Designing an antibody Fv against a YCII-related protein

The binder covered a surface of strands, loops and part of a helix on a YCII-related domain-containing protein from Hyphomicrobiales. All structures and binding outcomes here came from computation, not experiment.

Target: MITYFVVQSFTLGSRGAFIADDPVPATGAEHARRLAEKLAANKAGVIAFSRSGDQATGEFEDATVLFISGDLPTEVEEAIAA

Starting design: VH: QVQLQESGPGLVAPSQSLSITCTVSGFDLAYYRVNWVRQPPGKGLEWLGMIAWFGTTSYNSALKSRLSISKDNSKSQVFLKMNSLHTDDTARYYCARVSRDIMDYWGQGTTVTVSS VL: DIVLTQSPASLSASVGETVTITCRASGNVGDLLAWYQQKQGKSPQLLVYYIDKLADGVPSRFSGSGSGTQYSLKINSLQPDDFGSYYCQHGEFSTYTFGGGTKLEIK

The two are predicted to dock like this:
């Protein structure tokens, strides 16, 4: 069992598209929240989350949301609401 | 440096299953999306599907019932499986890394021929 | 689902000429329109991204443009190394599509 902590941000393109930035790894929940808060100042949207799973099989549980700010793509909002 | 390399069976009979492995280096699969794209001989590129950094997948709607994409982050490998092969599935199959919604690095591709 | 229609499907041109390839989208693609070049027998390579940004190492004689549903790739001063196929592509987070391609032959 391994837990990934990830910050995903979205940059608003000059023509209004949400561009998915490369995700940023974090060392834990507090680090992920701090990084996401920092990024939120300059990003259209940010989500920090963790996900636990079995690295050998690739089976992962649903994400745990740690932080959200701004606007997110509809696909991401739907995934969170589930 | 970022590299992707596909490895597949070459020749497969109709109605059987296709399995292709994409081995990556120079980046961490835990943090990047990977696309699968195919190209039939003399024809254009067709997006097959994508696997996101923690295993979430999406597929070309026309092929979804026959496709499965998975990965093993610890081995830096992405897997494509396609069931119920037809001769029309003869193509060169590519994997490509996605960064900021563009495919910035591609493998060399592997040719799969579906024939009796 | 966005559909991309490229034209022409093929064209022949001489070294030194300027050519334009077009890509028509069935809906608004925003910033997310890219062009790929594929030389005979090789993998596709990113050429232009976000409509008009050149990928690293791409000569300035290539340019992308467009807005809304109409997009173009222009190649000035065509060189022998430019022959091959060109594909426009749209992708948005989890769903991707390609245009049908344009084969450019050098006379």
């Amino acid at each position: 069992m391994i837990t990934y902590f990830v910050v995903q941000s979205f940059t608003l393109g000059s023509r209004g598209a949400f561009i998915a930035d490369d995700p940023v790894p974090a060392t834990g929940a507090e680090h992920a929240r701090r990084l996401a808060e920092k990024l939120a100042a300059n990003k259209a949207g940010v989500i920090a989350f963790s996900r636990s799973g079995d690295q050998a099989t690739g089976e992962f549980e649903d994400a745990t949301v740690l932080f959200i700010s701004g606007d997110l793509p509809t696909e991401v909002e739907e995934a969170i609401a589930a | 440096q970022v590299q992707l390399q596909e490895s597949g069976p070459g020749l497969v009979a109709p109605s059987q299953s296709l399995s292709i492995t994409c081995t990556v280096s120079g980046f961490d699969l835990a943090y990047y999306r990977v696309n699968w794209v195919r190209q039939p001989p003399g024809k254009g590129l067709e997006w097959l599907g994508m696997i996101a950094w923690f295993g979430t997948t999406s597929y070309n709607s026309a092929l979804k019932s026959r496709l499965s994409i998975s990965k093993d982050n610890s081995k830096s490998q992405v897997f494509l499986k396609m069931n119920s092969l037809h001769t029309d599935d003869t193509a060169r199959y590519y994997c490509a890394r996605v960064s900021r919604d563009i495919m910035d690095y591609w493998g060399q591709g592997t040719t799969v021929t579906v024939s009796s | 689902d966005i559909v991309l229609t490229q034209s022409p499907a093929s064209l022949s041109a001489s070294v030194g000429e300027t050519v334009t390839i077009t890509c028509r989208a069935s809906g608004n693609v925003g910033d997310l329109l890219a062009w790929y070049q594929q030389k005979q027998g090789k993998s596709p390579q990113l050429l232009v991204y976000y409509i008009d940004k050149l990928a690293d190492g791409v000569p300035s004689r290539f340019s992308g443009s467009g807005s809304g549903t109409q997009y173009s790739l222009k190649i000035n001063s065509l060189q022998p190394d430019d022959f091959g196929s060109y594909y426009c592509q749209h992708g948005e987070f989890s769903t991707y599509t390609f245009g049908g391609g344009t084969k450019l032959e050098i006379k």

Numbering runs sequentially along each chain, without an antibody scheme. Binder residues are marked VH or VL, and unmarked residues belong to the target. Initially, CDR-H1 and CDR-H2 lay over the strands around V6, Q8 and F49, while CDR-H3 met I19 through D22. CDR-L1 faced the stretch from G13 to A17, and CDR-L3 reached the helix at E75 and V76. Each candidate was compared with the baseline, the best design up to that point.

1. Following VL G30K in CDR-L1, the complex was predicted to show improved binding. Glycine had only grazed R15, whereas lysine lay against G16 and A17. No salt bridge appeared, so the benefit probably came from a long side chain covering more of the target. This candidate became the baseline.

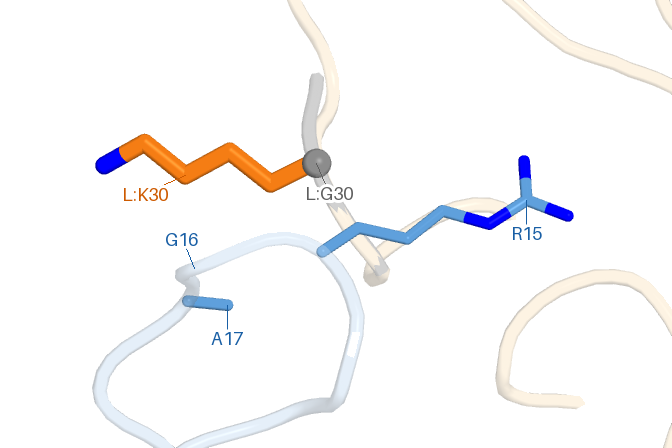
VL G30K beside R15, G16 and A17, with the old side chain gray, the new one orange and target residues blue. Here and below, any dashes link polar atoms that lie close in one sampled model; the discussion ignores those that don't recur across predictions.

2. The VL D31F variant was expected to associate less readily than the baseline. In CDR-L1, aspartate had hydrogen-bonded to the S14 side chain and to the backbone from S14 through A17. Phenylalanine touched G13, A17 and I19 but could not form those bonds, and its packing apparently failed to compensate. Aspartate stayed.

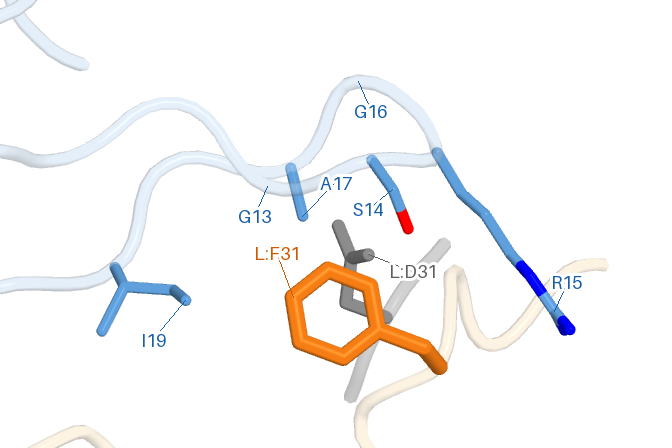
VL D31F with target residues G13 through A17 and I19.

3. VH A52L/VH T56S/VL E92S made the Fv a stronger predicted binder. Neither CDR-H2 position held a steady target contact before or after. In CDR-L3, glutamate had only brushed A17 and F18, while serine hydrogen-bonded to E75. A hydroxyl plausibly suited this acidic neighbor better than another carboxylate, although this candidate could not separate the mutations' effects. All three were carried forward.

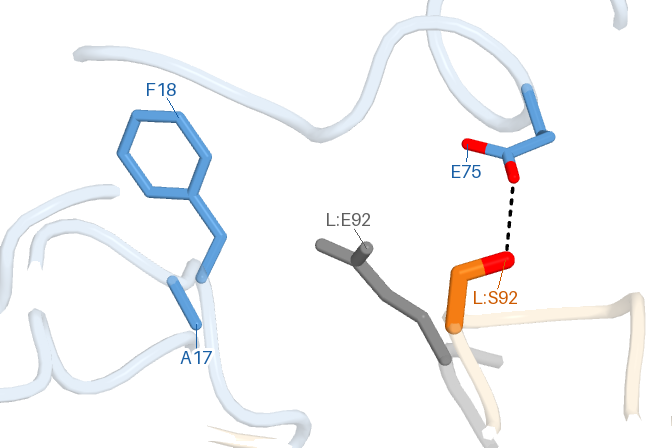
VL E92S with target residues A17, F18 and E75.

4. After VH Y31M in CDR-H1, computed binding was essentially unchanged. Methionine rested on V6, P23 and P25, just as tyrosine had. This nonpolar patch seemed to accept a flexible hydrophobic chain as well as an aromatic ring. The baseline kept tyrosine.

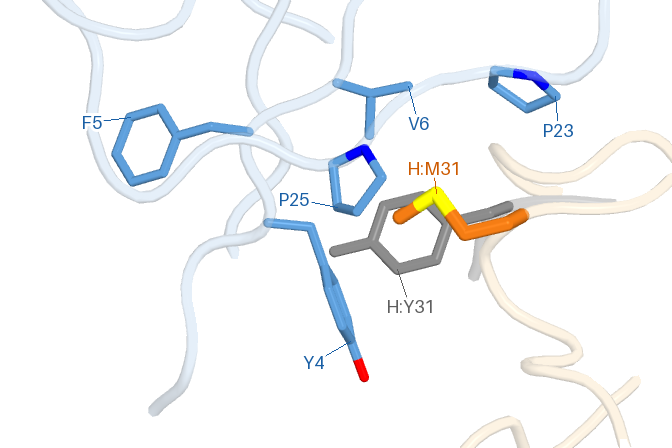
VH Y31M near target residues V6, P23 and P25.

5. The VH W53Y variant was predicted to associate more readily than the baseline. Tryptophan in CDR-H2 had leaned on Q8 and F49. Tyrosine kept F49, reached P23 and hydrogen-bonded to Q8, suggesting that a smaller ring with a polar tip fitted this mixed surface better. Nearby, VH F54 gained contact with I80, and VH S56 bonded to the A79 backbone. Meanwhile, VH Y31 left P23, and VH S74 and VH R100 lost bonds to the backbone of Q55 and A20, respectively. The mutation was kept.

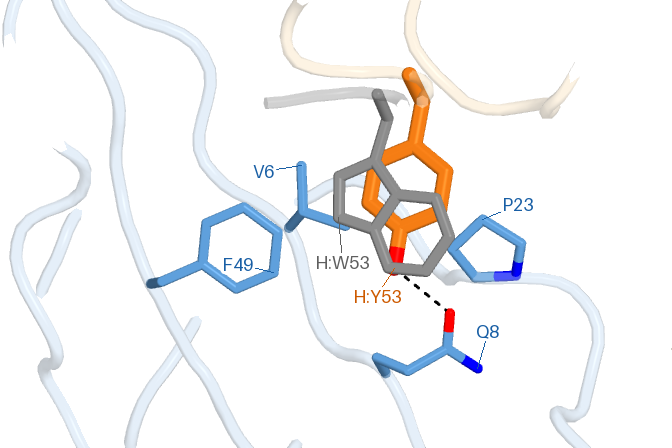
VH W53Y among target residues V6, Q8, P23 and F49.

6. VL F93R left the Fv a far weaker binder in the model. This CDR-L3 phenylalanine had nestled against A20, E75, V76 and A79, with its backbone bonded to E75. Arginine formed a salt bridge with E75 and a bond to the F18 backbone, but gave up V76 and A79. CDR-H2 contacts also shifted, including loss of the VH F54 backbone bond to R51. The new polar contacts apparently could not replace an aromatic ring against the helix, and the mutation was dropped.

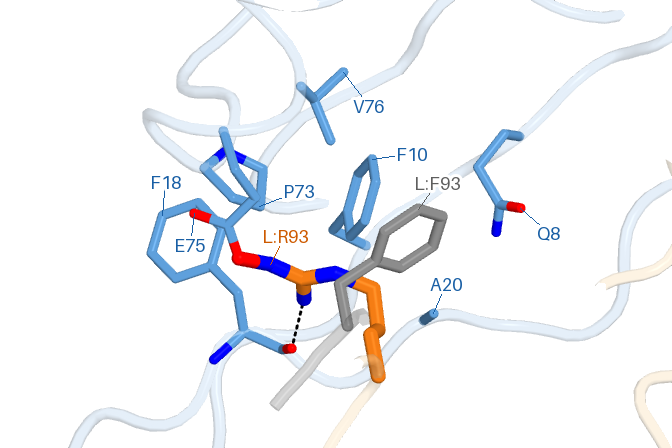
VL F93R near target residues F18, A20, P73, E75 and V76.

7. Following VL F93Y, the complex showed about the same predicted binding. Tyrosine preserved the contacts with A20, E75 and V76, including the backbone bond, and traded A79 for F10. CDR-H2 shifted much as it had with arginine, which suggested that the earlier penalty arose mainly at VL position 93 itself. Phenylalanine remained.

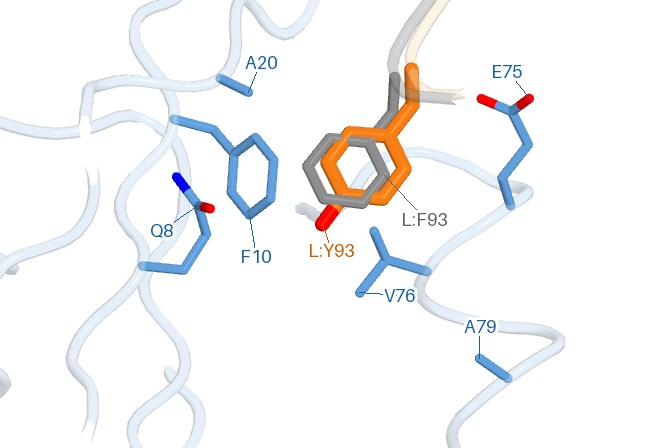
VL F93Y near target residues F10, A20, E75, V76 and A79.

8. The VL S92E variant was expected to associate less readily than the baseline. Restoring glutamate removed the hydrogen bond to E75 and left only glancing contact with A17 and F18, while VH F54 lost I80. This reversal isolated one mutation from candidate 3 and supported a contribution from serine, perhaps partly through relief of charge repulsion. Serine was retained.

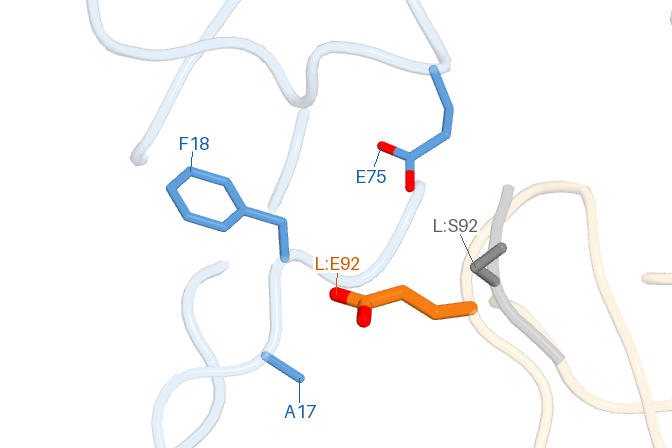
VL S92E with target residues A17, F18 and E75.

9. VL S92F left the Fv about as good a predicted binder as before. Phenylalanine gave up the E75 hydrogen bond but settled against F10, F18, P73 and V76. Nonpolar packing seemed to offset the lost bond, giving this position alternative ways to engage the target, neither of which glutamate offered. The baseline kept serine.

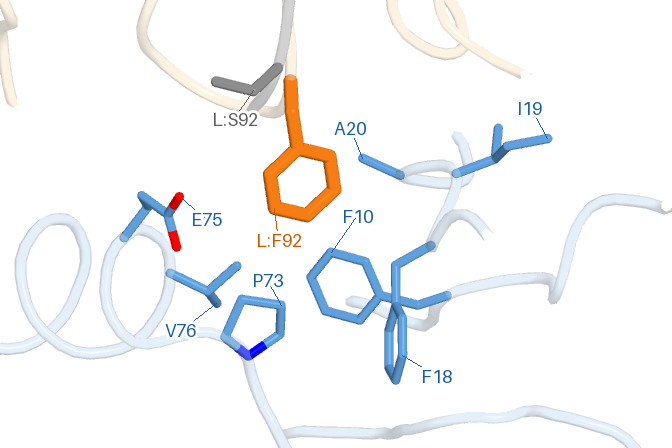
VL S92F near target residues F10, F18, P73, E75 and V76.

10. With VL L32Y in CDR-L1, modelled binding was impaired. Tyrosine maintained leucine's contact with A17 and added a hydrogen bond to the F18 backbone, while VH S56 lost its bond to the A79 backbone. That exchange did not clearly explain the decline. Leucine stayed.

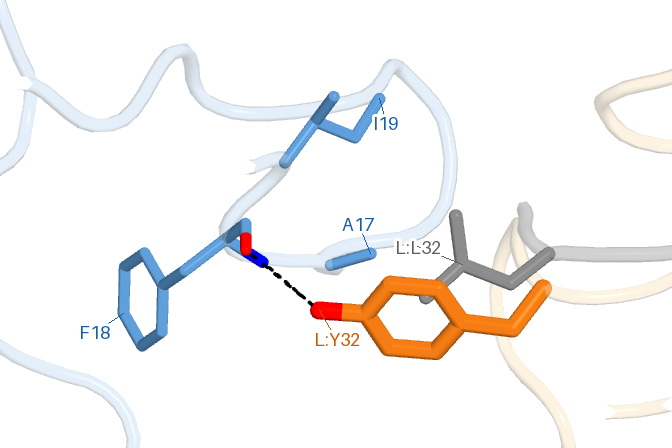
VL L32Y beside target residues A17, F18 and I19.

11. The VH Y32W variant was predicted to associate about as readily as the baseline. Either ring at this CDR-H1 position rested against D22. Elsewhere, VH Y31 gained Y4, while VH F54 lost A79 and I80. The larger ring found no new partner of its own and was not adopted.

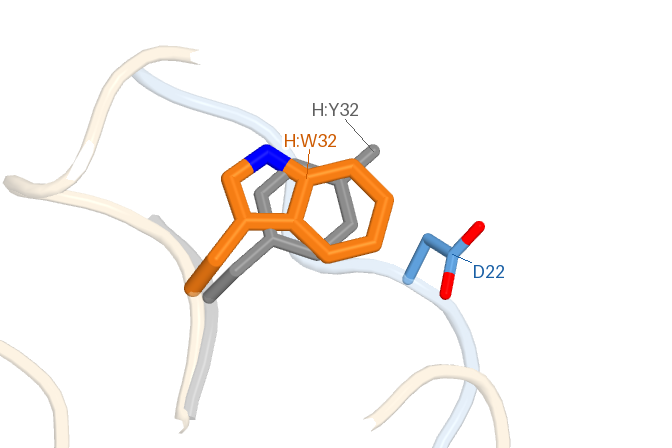
VH Y32W beside target residue D22.

12. VL I51Q made the Fv a weaker binder by prediction. Isoleucine in CDR-L2 had lain against R15, whereas glutamine found no lasting contact. VL D31 gained a salt bridge to R15 but lost its contact with G13 and its bond to the S14 backbone. The hydrophobic side chain may have helped position this target loop, and it was retained.

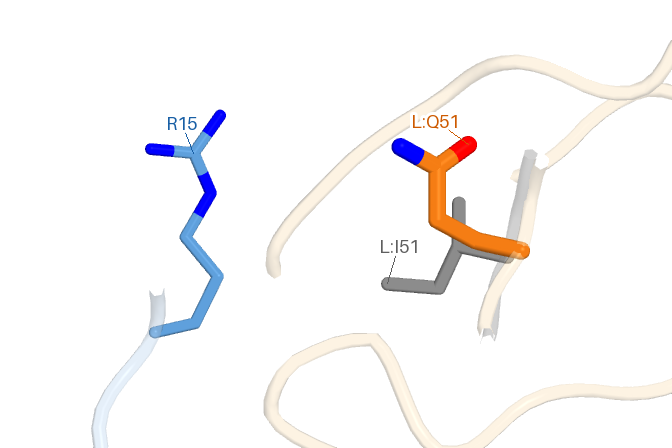
VL I51Q beside target residue R15.

13. Following VL D31W, predicted binding was greatly impaired. The variant could not be placed reliably on the target, so its contacts remained uncertain. As with phenylalanine, a bulky ring probably could not reproduce aspartate's hydrogen bonds along S14 through A17. The mutation was discarded.

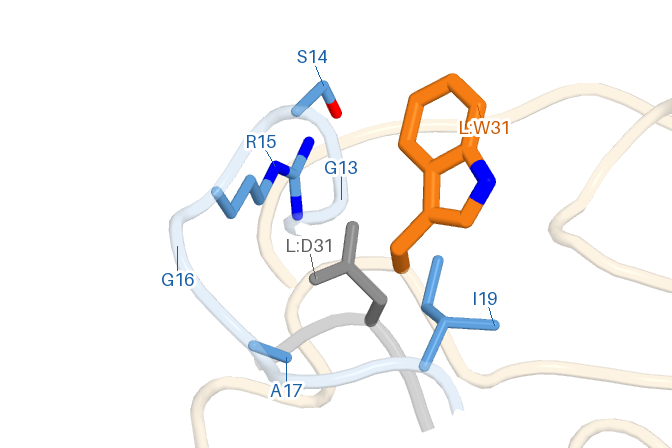
VL D31W with target residues G13 through A17 and I19.

14. The VH Y32P/VL K30R/VL D31E variant was expected to associate about as readily as the baseline. Proline lost tyrosine's contact with D22, while arginine kept G16 and A17 and added R15. Glutamate preserved the bonds to the target backbone, though not to the S14 side chain, consistent with a preference for a carboxylate here. VH F54 shifted from R51, A79 and I80 toward Y4, V6 and F60. Gains and losses may have cancelled, so no mutation could be called neutral alone. None was kept.

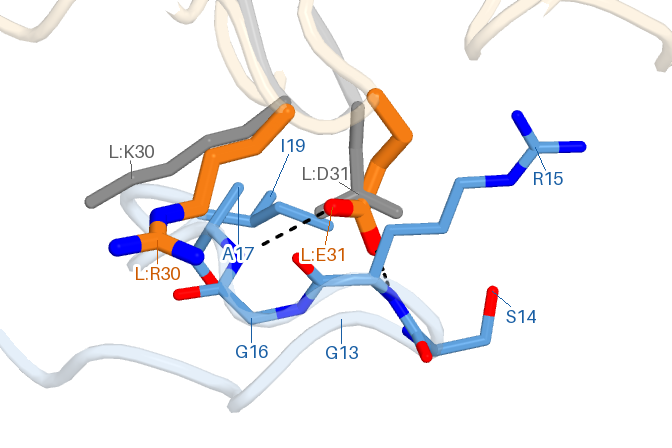
VL K30R/VL D31E with target residues G13 through A17 and I19.

15. VL S94T left the Fv a stronger predicted binder. In the baseline, this CDR-L3 serine only skimmed E75, although it had bonded to it in the starting design. Threonine made that hydrogen bond, and VH Y31 regained P23. Its branched side chain may have held the hydroxyl in a more favorable orientation. The mutation was carried forward.

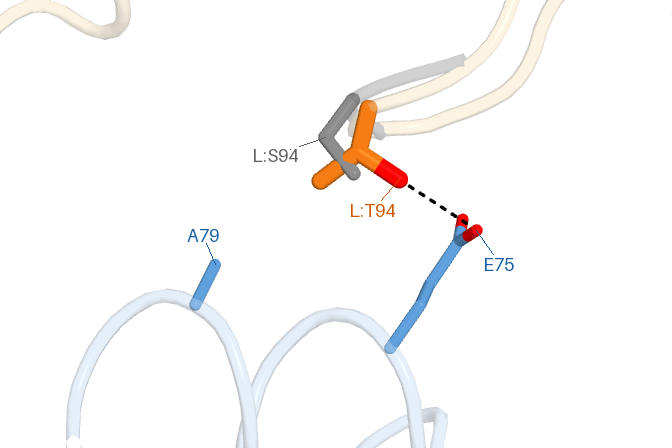
VL S94T with target residues E75 and A79.

Candidate 15 was the best design overall. It carried VH A52L/W53Y/T56S and VL G30K/E92S/S94T, and was predicted to bind far better than the starting design, with a confidently modelled interface.

Final design: VH: QVQLQESGPGLVAPSQSLSITCTVSGFDLAYYRVNWVRQPPGKGLEWLGMILYFGSTSYNSALKSRLSISKDNSKSQVFLKMNSLHTDDTARYYCARVSRDIMDYWGQGTTVTVSS VL: DIVLTQSPASLSASVGETVTITCRASGNVKDLLAWYQQKQGKSPQLLVYYIDKLADGVPSRFSGSGSGTQYSLKINSLQPDDFGSYYCQHGSFTTYTFGGGTKLEIK

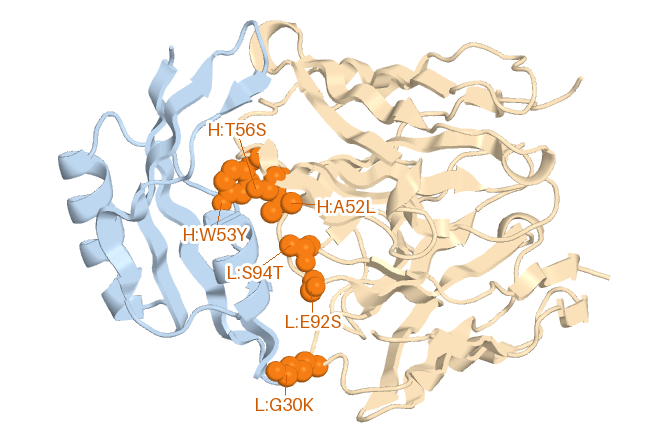
The final complex, with the target pale blue, the binder pale orange and side chains that differ from the start as orange spheres.

Along the target's G13 to A17 stretch, the predictions favored a carboxylate at VL 31 to bond with the backbone, supported by a long side chain at VL 30, leucine at VL 32 and hydrophobic isoleucine at VL 51. At the helix, they favored an aromatic ring at VL 93, flanked by hydroxyls bonding to E75: threonine at VL 94 and serine at VL 92, where phenylalanine did about as well through packing. Over the strands, they favored tyrosine at VH 53 for Q8 and F49, and accepted tyrosine or methionine at VH 31. VH F54 and the polar CDR-H3 residues VH S99, VH R100 and VH D101 also carried the interface, but were never varied.

The changes predicted to weaken binding were aromatic rings at VL 31, tyrosine at VL 32, glutamine at VL 51, glutamate at VL 92 and arginine at VL 93. An added hydrogen bond or salt bridge was not enough by itself, particularly when it displaced nonpolar packing.